# Designing an antibody against a LytR C-terminal domain-containing protein

The target is a bacterial LytR C-terminal domain-containing protein: MSGFLIRAERKPDVNHAFAIPPVQGRLIVEVLNGTGRQGVARAATRMLRSHGVDVVFLGNADSAEGITRVIVRRGDPERARTVAGVLGAGKIVVLSDTFRRVDVSVILGKDFRPKLGIHP

The starting Fv, with heavy (HC) and light (LC) chains each numbered sequentially: VH: QVQLQQSGPELVKPGASVKISCKASGYTFTKYAMSWVKQRPGEGPEWIGRIYPKSGITSSTGKFKDKATLTADKSSNTAYIHLSSLTSEDSAVYFCARSLYSDTFFYWGQGTTLTVSS VL: DIQMTQSPASLSASVGEAVTITCRLSENILTALAWYQQKQGKSPQLLVYRTSILAEGVPSRFSGSGSGTQFSLKINSLQPEDFGTYYCQHYFDDPLTFGGGTKLEIK

Here is the predicted structure of the unmutated complex.
């Protein structure tokens, strides 16, 4: 598996038939709270980190959301299914963005049900 | 071009209420949260709260829970802050601010000076 | 609530000098920190967000760095228009808070 092939991929529209090799290392994620409820992004972050996901940014979304979205920014879209699986929610959308330093952006919506009873 | 135009200065008596407006233009009003910030003379900014105009959902700093009510009118692209039971502590400049990304405030209104005097 | 300590409270410097302003937080906010400049009588202006990303139109002599609980804003080769008051702001979780400010004055 060559790091060159991974780094050459900027936008999928140029290489529609070309398979993208899996990105090695930790899955890097940002988490945005679109629910309007305090603490939900922290709960999602704990869930993701317990499954080896590197959450590098946490904040509020630009708008309130009914449905959680798991947005692929770079790398293999299949890794977004891992994120959605861990969260138990999320519509997978591919919207590449060269200015973000994350593999996936999670925008939490009201459909997200965190496991708040795990600890205080 | 994004612009946030606030209503003019207010001079009010203690115990009164006031409603300050922030009219947005140059972007889709319902796509971004609007925040309100208080700044007393010689002090730093203090975040009051945020409203999501599409849903009407708000969040605010606890000290403003019973002081400030945030609303938005989607038909006029205008956000409002209603301040009640005014005291001299409420004398300040009030800004509306729209986020660039998350709660980072790139676009600001010009500010509205509120003076509460007896 | 997340506590913020901004230092120094005031700073005097000459045009052409470099300065550094710091912001320390009571808990790890990852990279959710912004810097603002405010001129007297004006609205704050966003300089930096997500710790190190310059807002549109901000000159490259400004730079942000840090992570977790400690962050810095550096201004290289100060210009006359750089004097004013600077604020850090976290946006990690509600309530959002601003630092106490750093007044940057001409020496």
């Amino acid at each position: 598996m060559s790091g060159f092939l991974i780094r050459a991929e900027r936008k999928p529209d140029v290489n529609h038939a070309f398979a993208i090799p899996p990105v090695q290392g930790r899955l890097i994620v940002e988490v945005l709270n679109g629910t309007g409820r305090q603490g939900v992004a922290r709960a999602a972050t704990r869930m993701l980190r317990s499954h080896g996901v590197d959450v590098v940014f946490l904040g509020n979304a630009d708008s309130a959301e009914g449905i959680t979205r798991v947005i692929v920014r770079r790398g293999d879209p299949e890794r977004a299914r891992t994120v959605a699986g861990v969260l138990g929610a999320g519509k997978i959308v591919v919207l590449s963005d060269t200015f973000r330093r994350v593999d996936v952006s999670v925008i939490l919506g009201k459909d997200f049900r965190p496991k708040l009873g795990i600890h205080p | 071009q994004v612009q946030l135009q606030q209503s003019g200065p207010e001079l009010v008596k203690p115990g009164a209420s006031v409603k300050i407006s922030c009219k947005a233009s140059g972007y889709t009003f319902t796509k971004y949260a609007m925040s309100w910030v208080k700044q007393r003379p010689g002090e730093g900014p203090e975040w009051i709260g945020r409203i999501y105009p599409k849903s009407g959902i708000t969040s605010s700093t606890g000290k403003f829970k019973d002081k400030a009510t945030l609303t938005a009118d989607k038909s006029s692209n205008t956000a409002y802050i209603h301040l009640s039971s005014l005291t001299s502590e409420d004398s300040a400049v009030y800004f509306c601010a729209r986020s660039l990304y998350s709660d980072t405030f790139f676009y600001w209104g010009q500010g509205t000076t509120l003076t509460v005097s007896s | 609530d997340i506590q913020m300590t901004q230092s120094p409270a005031s700073l005097s410097a000459s045009v052409g000098e470099a300065v550094t302003i710091t912001c320390r937080l009571s808990e790890n906010i990852l990279t959710a920190l912004a810097w603002y400049q405010q001129k007297q009588g004006k609205s704050p202006q966003l300089l930096v967000y997500r710790t190190s990303i310059l807002a549109e139109g901000v000159p490259s002599r400004f730079s942000g760095s840090g992570s977790g609980t400690q962050f810095s804003l550096k201004i290289n080769s100060l210009q006359p228009e750089d004097f004013g008051t600077y604020y850090c702001q976290h946006y990690f979780d509600d309530p959002l808070t601003f630092g106490g400010g750093t007044k940057l004055e001409i020496k």

All structures and binding effects here are inferred by computation, not measured.

## Around target F57 and D62

HC A33 forms a backbone hydrogen bond with target D62, LC T31 bonds to target V56's backbone, and LC F92 rests against target R42 and L58. Do HC A33S, LC T31I and LC F92Y bring about stronger binding?

Prediction: Yes, stronger binding is expected, and these changes carry forward. HC S33 and LC Y92 keep the old contacts, while LC I31 trades its hydrogen bond for packing against target F57. Covering that ring may help, though no change is tested alone.

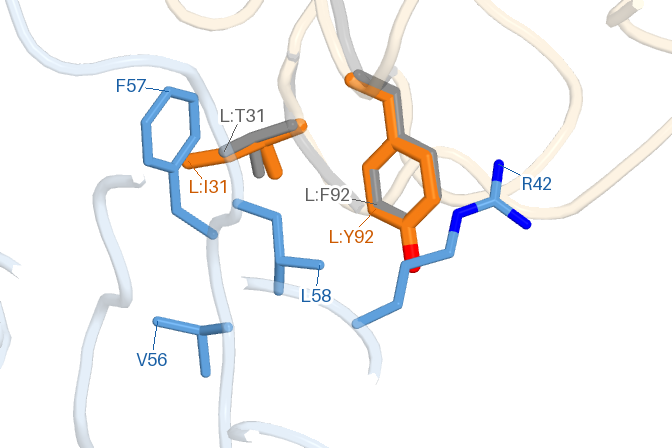
LC F92Y and LC T31I near target R42, V56, F57 and L58, with old side chains gray, new ones orange and target residues blue. In every panel, a dashed line is a polar contact in that particular model; the description keeps to bonds found in a majority of the models.

HC Y107 has no stable target contact, and LC Y91 lies against target F57. Is the variant with HC Y107N and LC Y91R a better binder than the best design so far?

Prediction: No, it is predicted worse. HC N107 stays uninvolved and LC R91 still meets target F57, where a charge may be costly to bury.

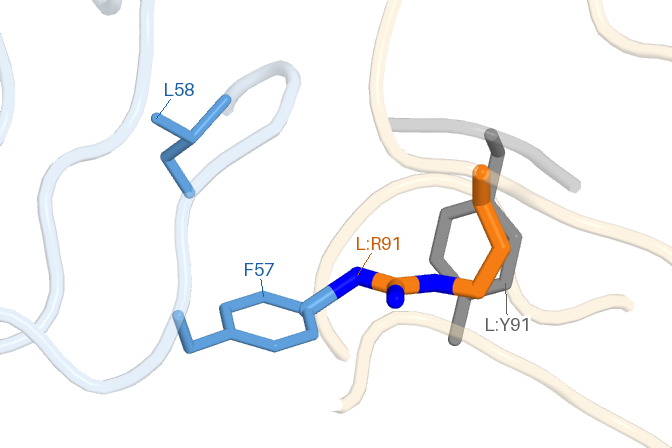
LC Y91R beside target F57 and L58.

HC L100 and HC Y101 only graze target D62. Is binding gained or reduced with HC L100Q and HC Y101N?

Prediction: Gained, in the model, and both changes stay. HC Q100 remains peripheral, but the HC N101 backbone now hydrogen-bonds to target D62, suggesting a better-seated loop.

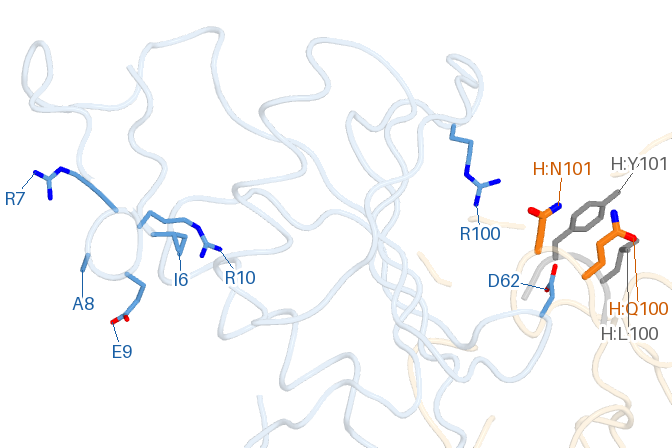
HC Y101N and HC L100Q with target D62, R100 and I6 through R10.

## The target's N60 to A64 stretch and Q38

HC Y52 bonds to target A61's backbone and covers target D62, S63 and A64. LC I31 touches target F57, while LC L96 has no lasting contact. Do HC Y52L, LC I31T and LC L96I tighten or loosen the complex?

Prediction: They greatly loosen the modelled complex. HC L52 reaches only target S63 and A64, and HC R50 leaves target N60. LC T31 swaps back to bonding target V56, and LC I96 adds no contact. Lost packing on both chains may be responsible.

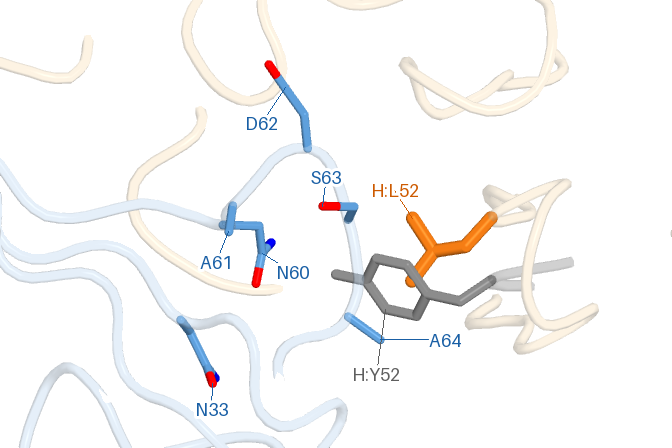
HC Y52L beside target N60 through A64.

HC K31 brushes target D62 and S63. LC D94 hydrogen-bonds to target N60 and, through its backbone, to target Q38. Do HC K31S and LC D94S make this a weaker binder?

Prediction: Yes, a much weaker one is expected. HC S31 keeps the faint contacts, but LC S94 loses its hold on the target, which seems the likelier cause.

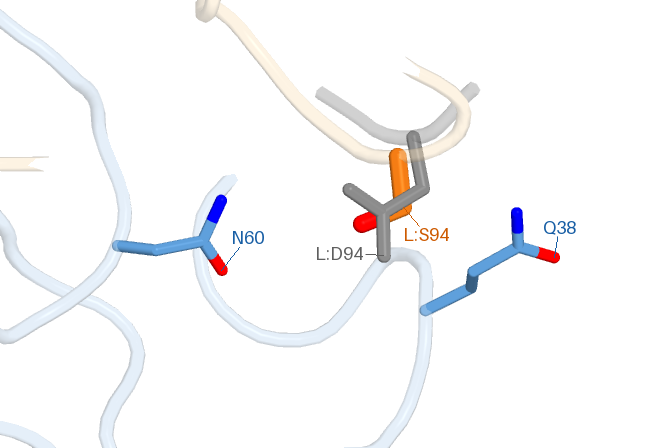
LC D94S with target Q38 and N60.

HC Y52 spans target A61 to A64, and LC D93 lies against target R42 in a salt bridge. Does the variant with HC Y52S and LC D93E lose affinity?

Prediction: Yes, predicted affinity falls sharply. HC S52 disengages, and LC E93 keeps the bridge without the packing. HC R50 loses target N60, LC Y92 loses target R42, and LC D94 loses target Q38, suggesting a wider disturbance of the fit.

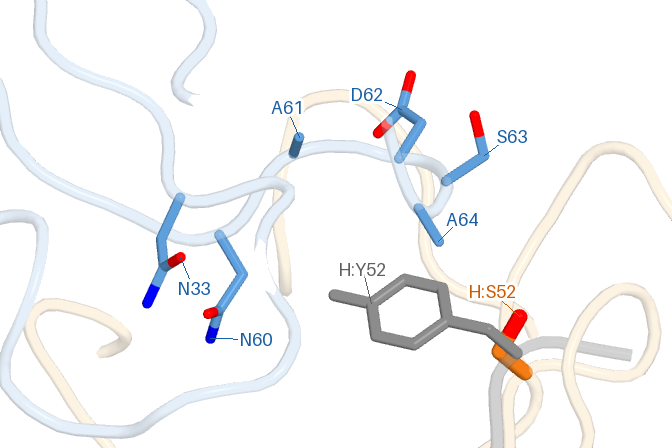
HC Y52S beside target N60 through A64.

HC S55 just reaches target A64, while LC D94 bonds to target Q38 and N60. Do HC S55F and LC D94T bring about stronger binding than the best design so far?

Prediction: No, computed binding weakens. HC F55 settles against target A64 and K110, and HC I57 against target G36. However, LC T94 bonds only to target Q38, and LC L30 leaves target V56. As with serine at LC 94, losing the bond to target N60 may be costly.

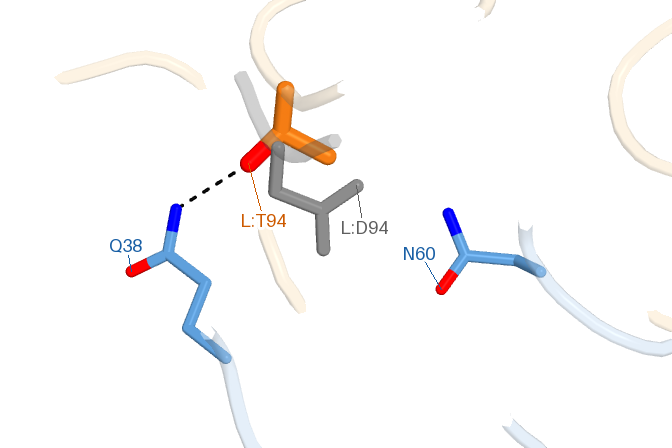
LC D94T with target Q38 and N60.

## Target F57 and the salt bridges

HC I57 skims target T35, G36, A64 and K110. LC E27 forms a salt bridge with target R42, and LC Y91 meets target F57. Is the variant with HC I57V, LC E27D and LC Y91F the better binder?

Prediction: No, it is predicted worse. HC V57 stays marginal and LC F91 keeps the ring contact. LC D27 loses the bridge, probably because aspartate is too short, which may explain the decline.

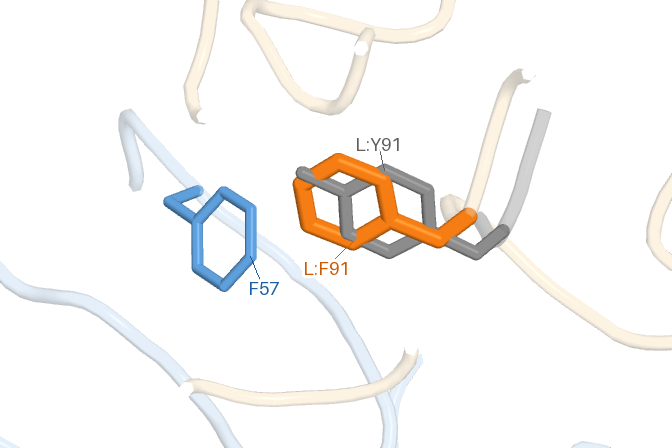
LC Y91F beside target F57.

LC I31 and LC R50 both touch target F57. LC R50 also pairs with target E30, despite the nearby positive charge of target R100. Is binding gained or reduced with LC I31V and LC R50L?

Prediction: Reduced, by computation. LC V31 only grazes target V56 and F57, while LC L50 keeps the packing but loses the salt bridge. These losses apparently outweigh any relief from repulsion.

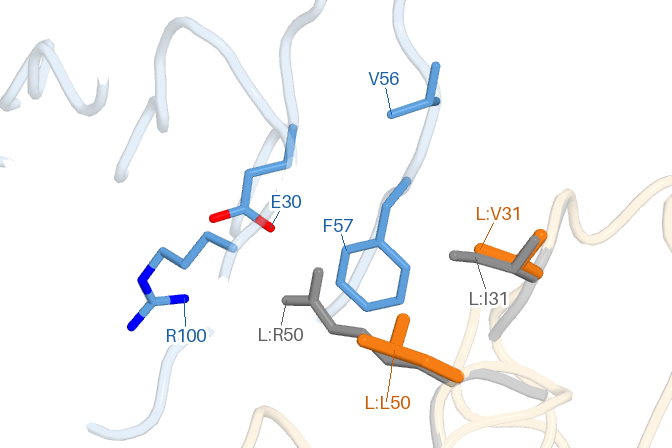
LC R50L and LC I31V with target E30, V56, F57 and R100.

## From target D62 to F99 and R100

HC S33 bonds to target D62 backbone to backbone, and HC Y52 lies along target A61 to A64. Do HC S33N and HC Y52P tighten or loosen the complex?

Prediction: They tighten the modelled complex, and both carry forward. HC P52 touches only target A64, but HC N33 keeps the backbone bond and adds packing against target D62 and S63. New hydrogen bonds link HC S99 to target D62 and the HC N101 backbone to target R100. HC S102 exchanges target F57 and N60 for target L32, and HC R50 leaves target N60. Asparagine may replace some of tyrosine's coverage, support that the leucine and serine variants at HC 52 lack.

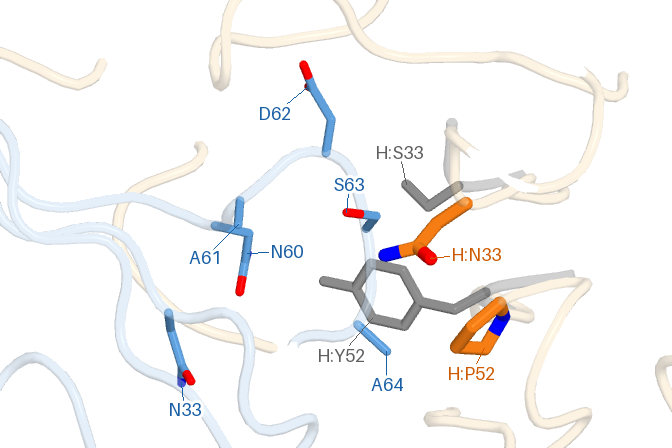
HC Y52P and HC S33N beside target N60 through A64.

LC Y49, in the framework, and LC I53 both lightly touch target F99. Do LC Y49H and LC I53V make this a weaker binder?

Prediction: Yes, far weaker in the model. LC H49 loses contact and LC V53 brushes target R101. The contacts just acquired by HC S99, HC N101 and HC S102 vanish, although HC N33 and HC K54 gain bonds to the target's backbone. The faint original contacts hardly explain so large an effect; a shifted pose might.

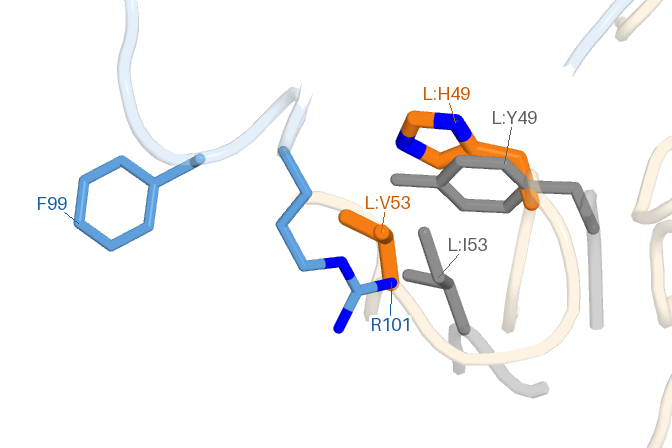
LC I53V and LC Y49H with target F99 and R101.

HC I57 skims target K110, the HC N101 backbone bonds to target D62 and R100, and LC Y91 meets target F57. Does the variant with HC I57L, HC N101L and LC Y91E lose affinity?

Prediction: Yes, a large loss is predicted. HC L57 disengages, and HC L101 trades the backbone bonds for packing against target F99 and R100. Packing along target D62 to A64 thins, despite new contacts from HC N33 and HC S102. LC E91 stays against target F57, so buried charge may again contribute.

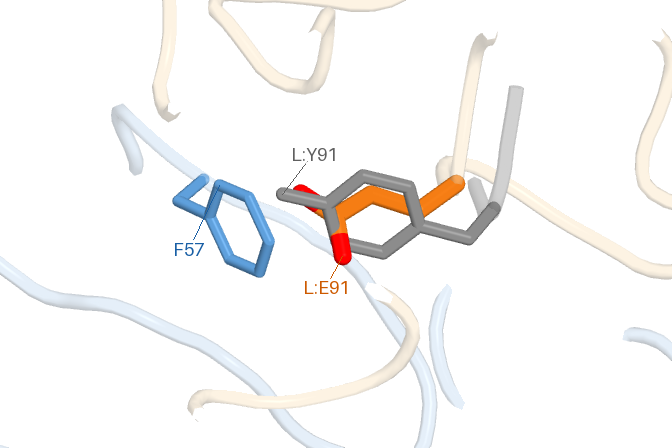
LC Y91E beside target F57.

LC R50 pairs with target E30 and, like LC Y91, leans on target F57. Do LC R50E and LC Y91F bring about stronger binding?

Prediction: No, predicted binding weakens greatly. The modelled arrangement is too uncertain to assign contacts. Repulsion between LC E50 and target E30 is one possible cause.

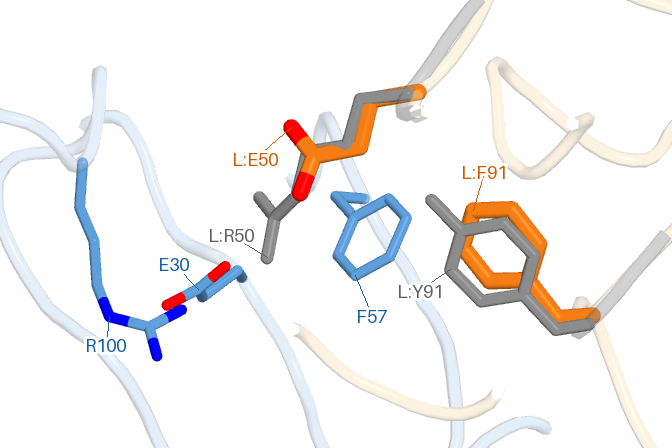
LC R50E and LC Y91F with target E30, F57 and R100.

HC N33 engages target D62 and S63, HC P52 touches target A64, and LC Y92 rests on target R42 and L58. Is the variant with HC N33A, HC P52Y and LC Y92F the better binder?

Prediction: No, it is predicted worse. LC F92 keeps the same partners, while the heavy chain resumes its earlier contacts. Losing the HC N33 packing and the newer bonds from HC S99 and HC N101 seems to cost more than tyrosine restores.

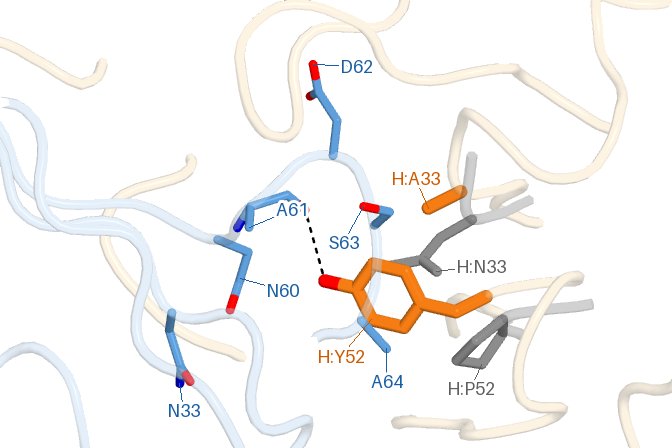
HC P52Y and HC N33A beside target N60 through A64.

## The whole interface

The best design overall carries HC A33N, HC Y52P, HC L100Q, HC Y101N, LC T31I and LC F92Y, and is predicted to bind far better than the start: VH: QVQLQQSGPELVKPGASVKISCKASGYTFTKYNMSWVKQRPGEGPEWIGRIPPKSGITSSTGKFKDKATLTADKSSNTAYIHLSSLTSEDSAVYFCARSQNSDTFFYWGQGTTLTVSS VL: DIQMTQSPASLSASVGEAVTITCRLSENILIALAWYQQKQGKSPQLLVYRTSILAEGVPSRFSGSGSGTQFSLKINSLQPEDFGTYYCQHYYDDPLTFGGGTKLEIK

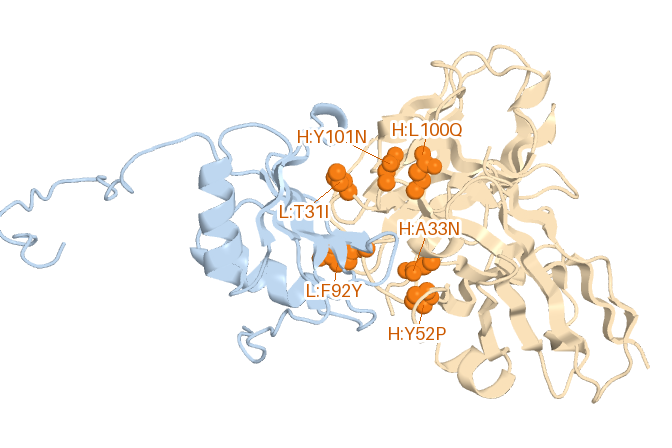
The final complex, with the target pale blue, the binder pale orange and side chains that differ from the start as orange spheres.

Because the changes come in groups, preferences at single positions remain inferences. The predictions favor surrounding target F57 with nonpolar and aromatic side chains: LC L30, LC I31, LC A32 and LC Y91. They also favor arginine at LC 50 for target E30, and LC E27 and LC D93 with an aromatic LC 92 for target R42. Aspartate at LC 94 supplies bonds to target Q38 and N60.

Around target D62, they favor HC N33 paired with HC P52, supported by hydrogen bonds from the small polar residues HC S99, HC N101 and HC S102. They disfavor charge at LC 91, shortening LC E27, replacing LC R50 or LC D94, and leucine or serine at HC 52. They also favor leaving LC Y49 and LC I53 intact, however slight their contacts look.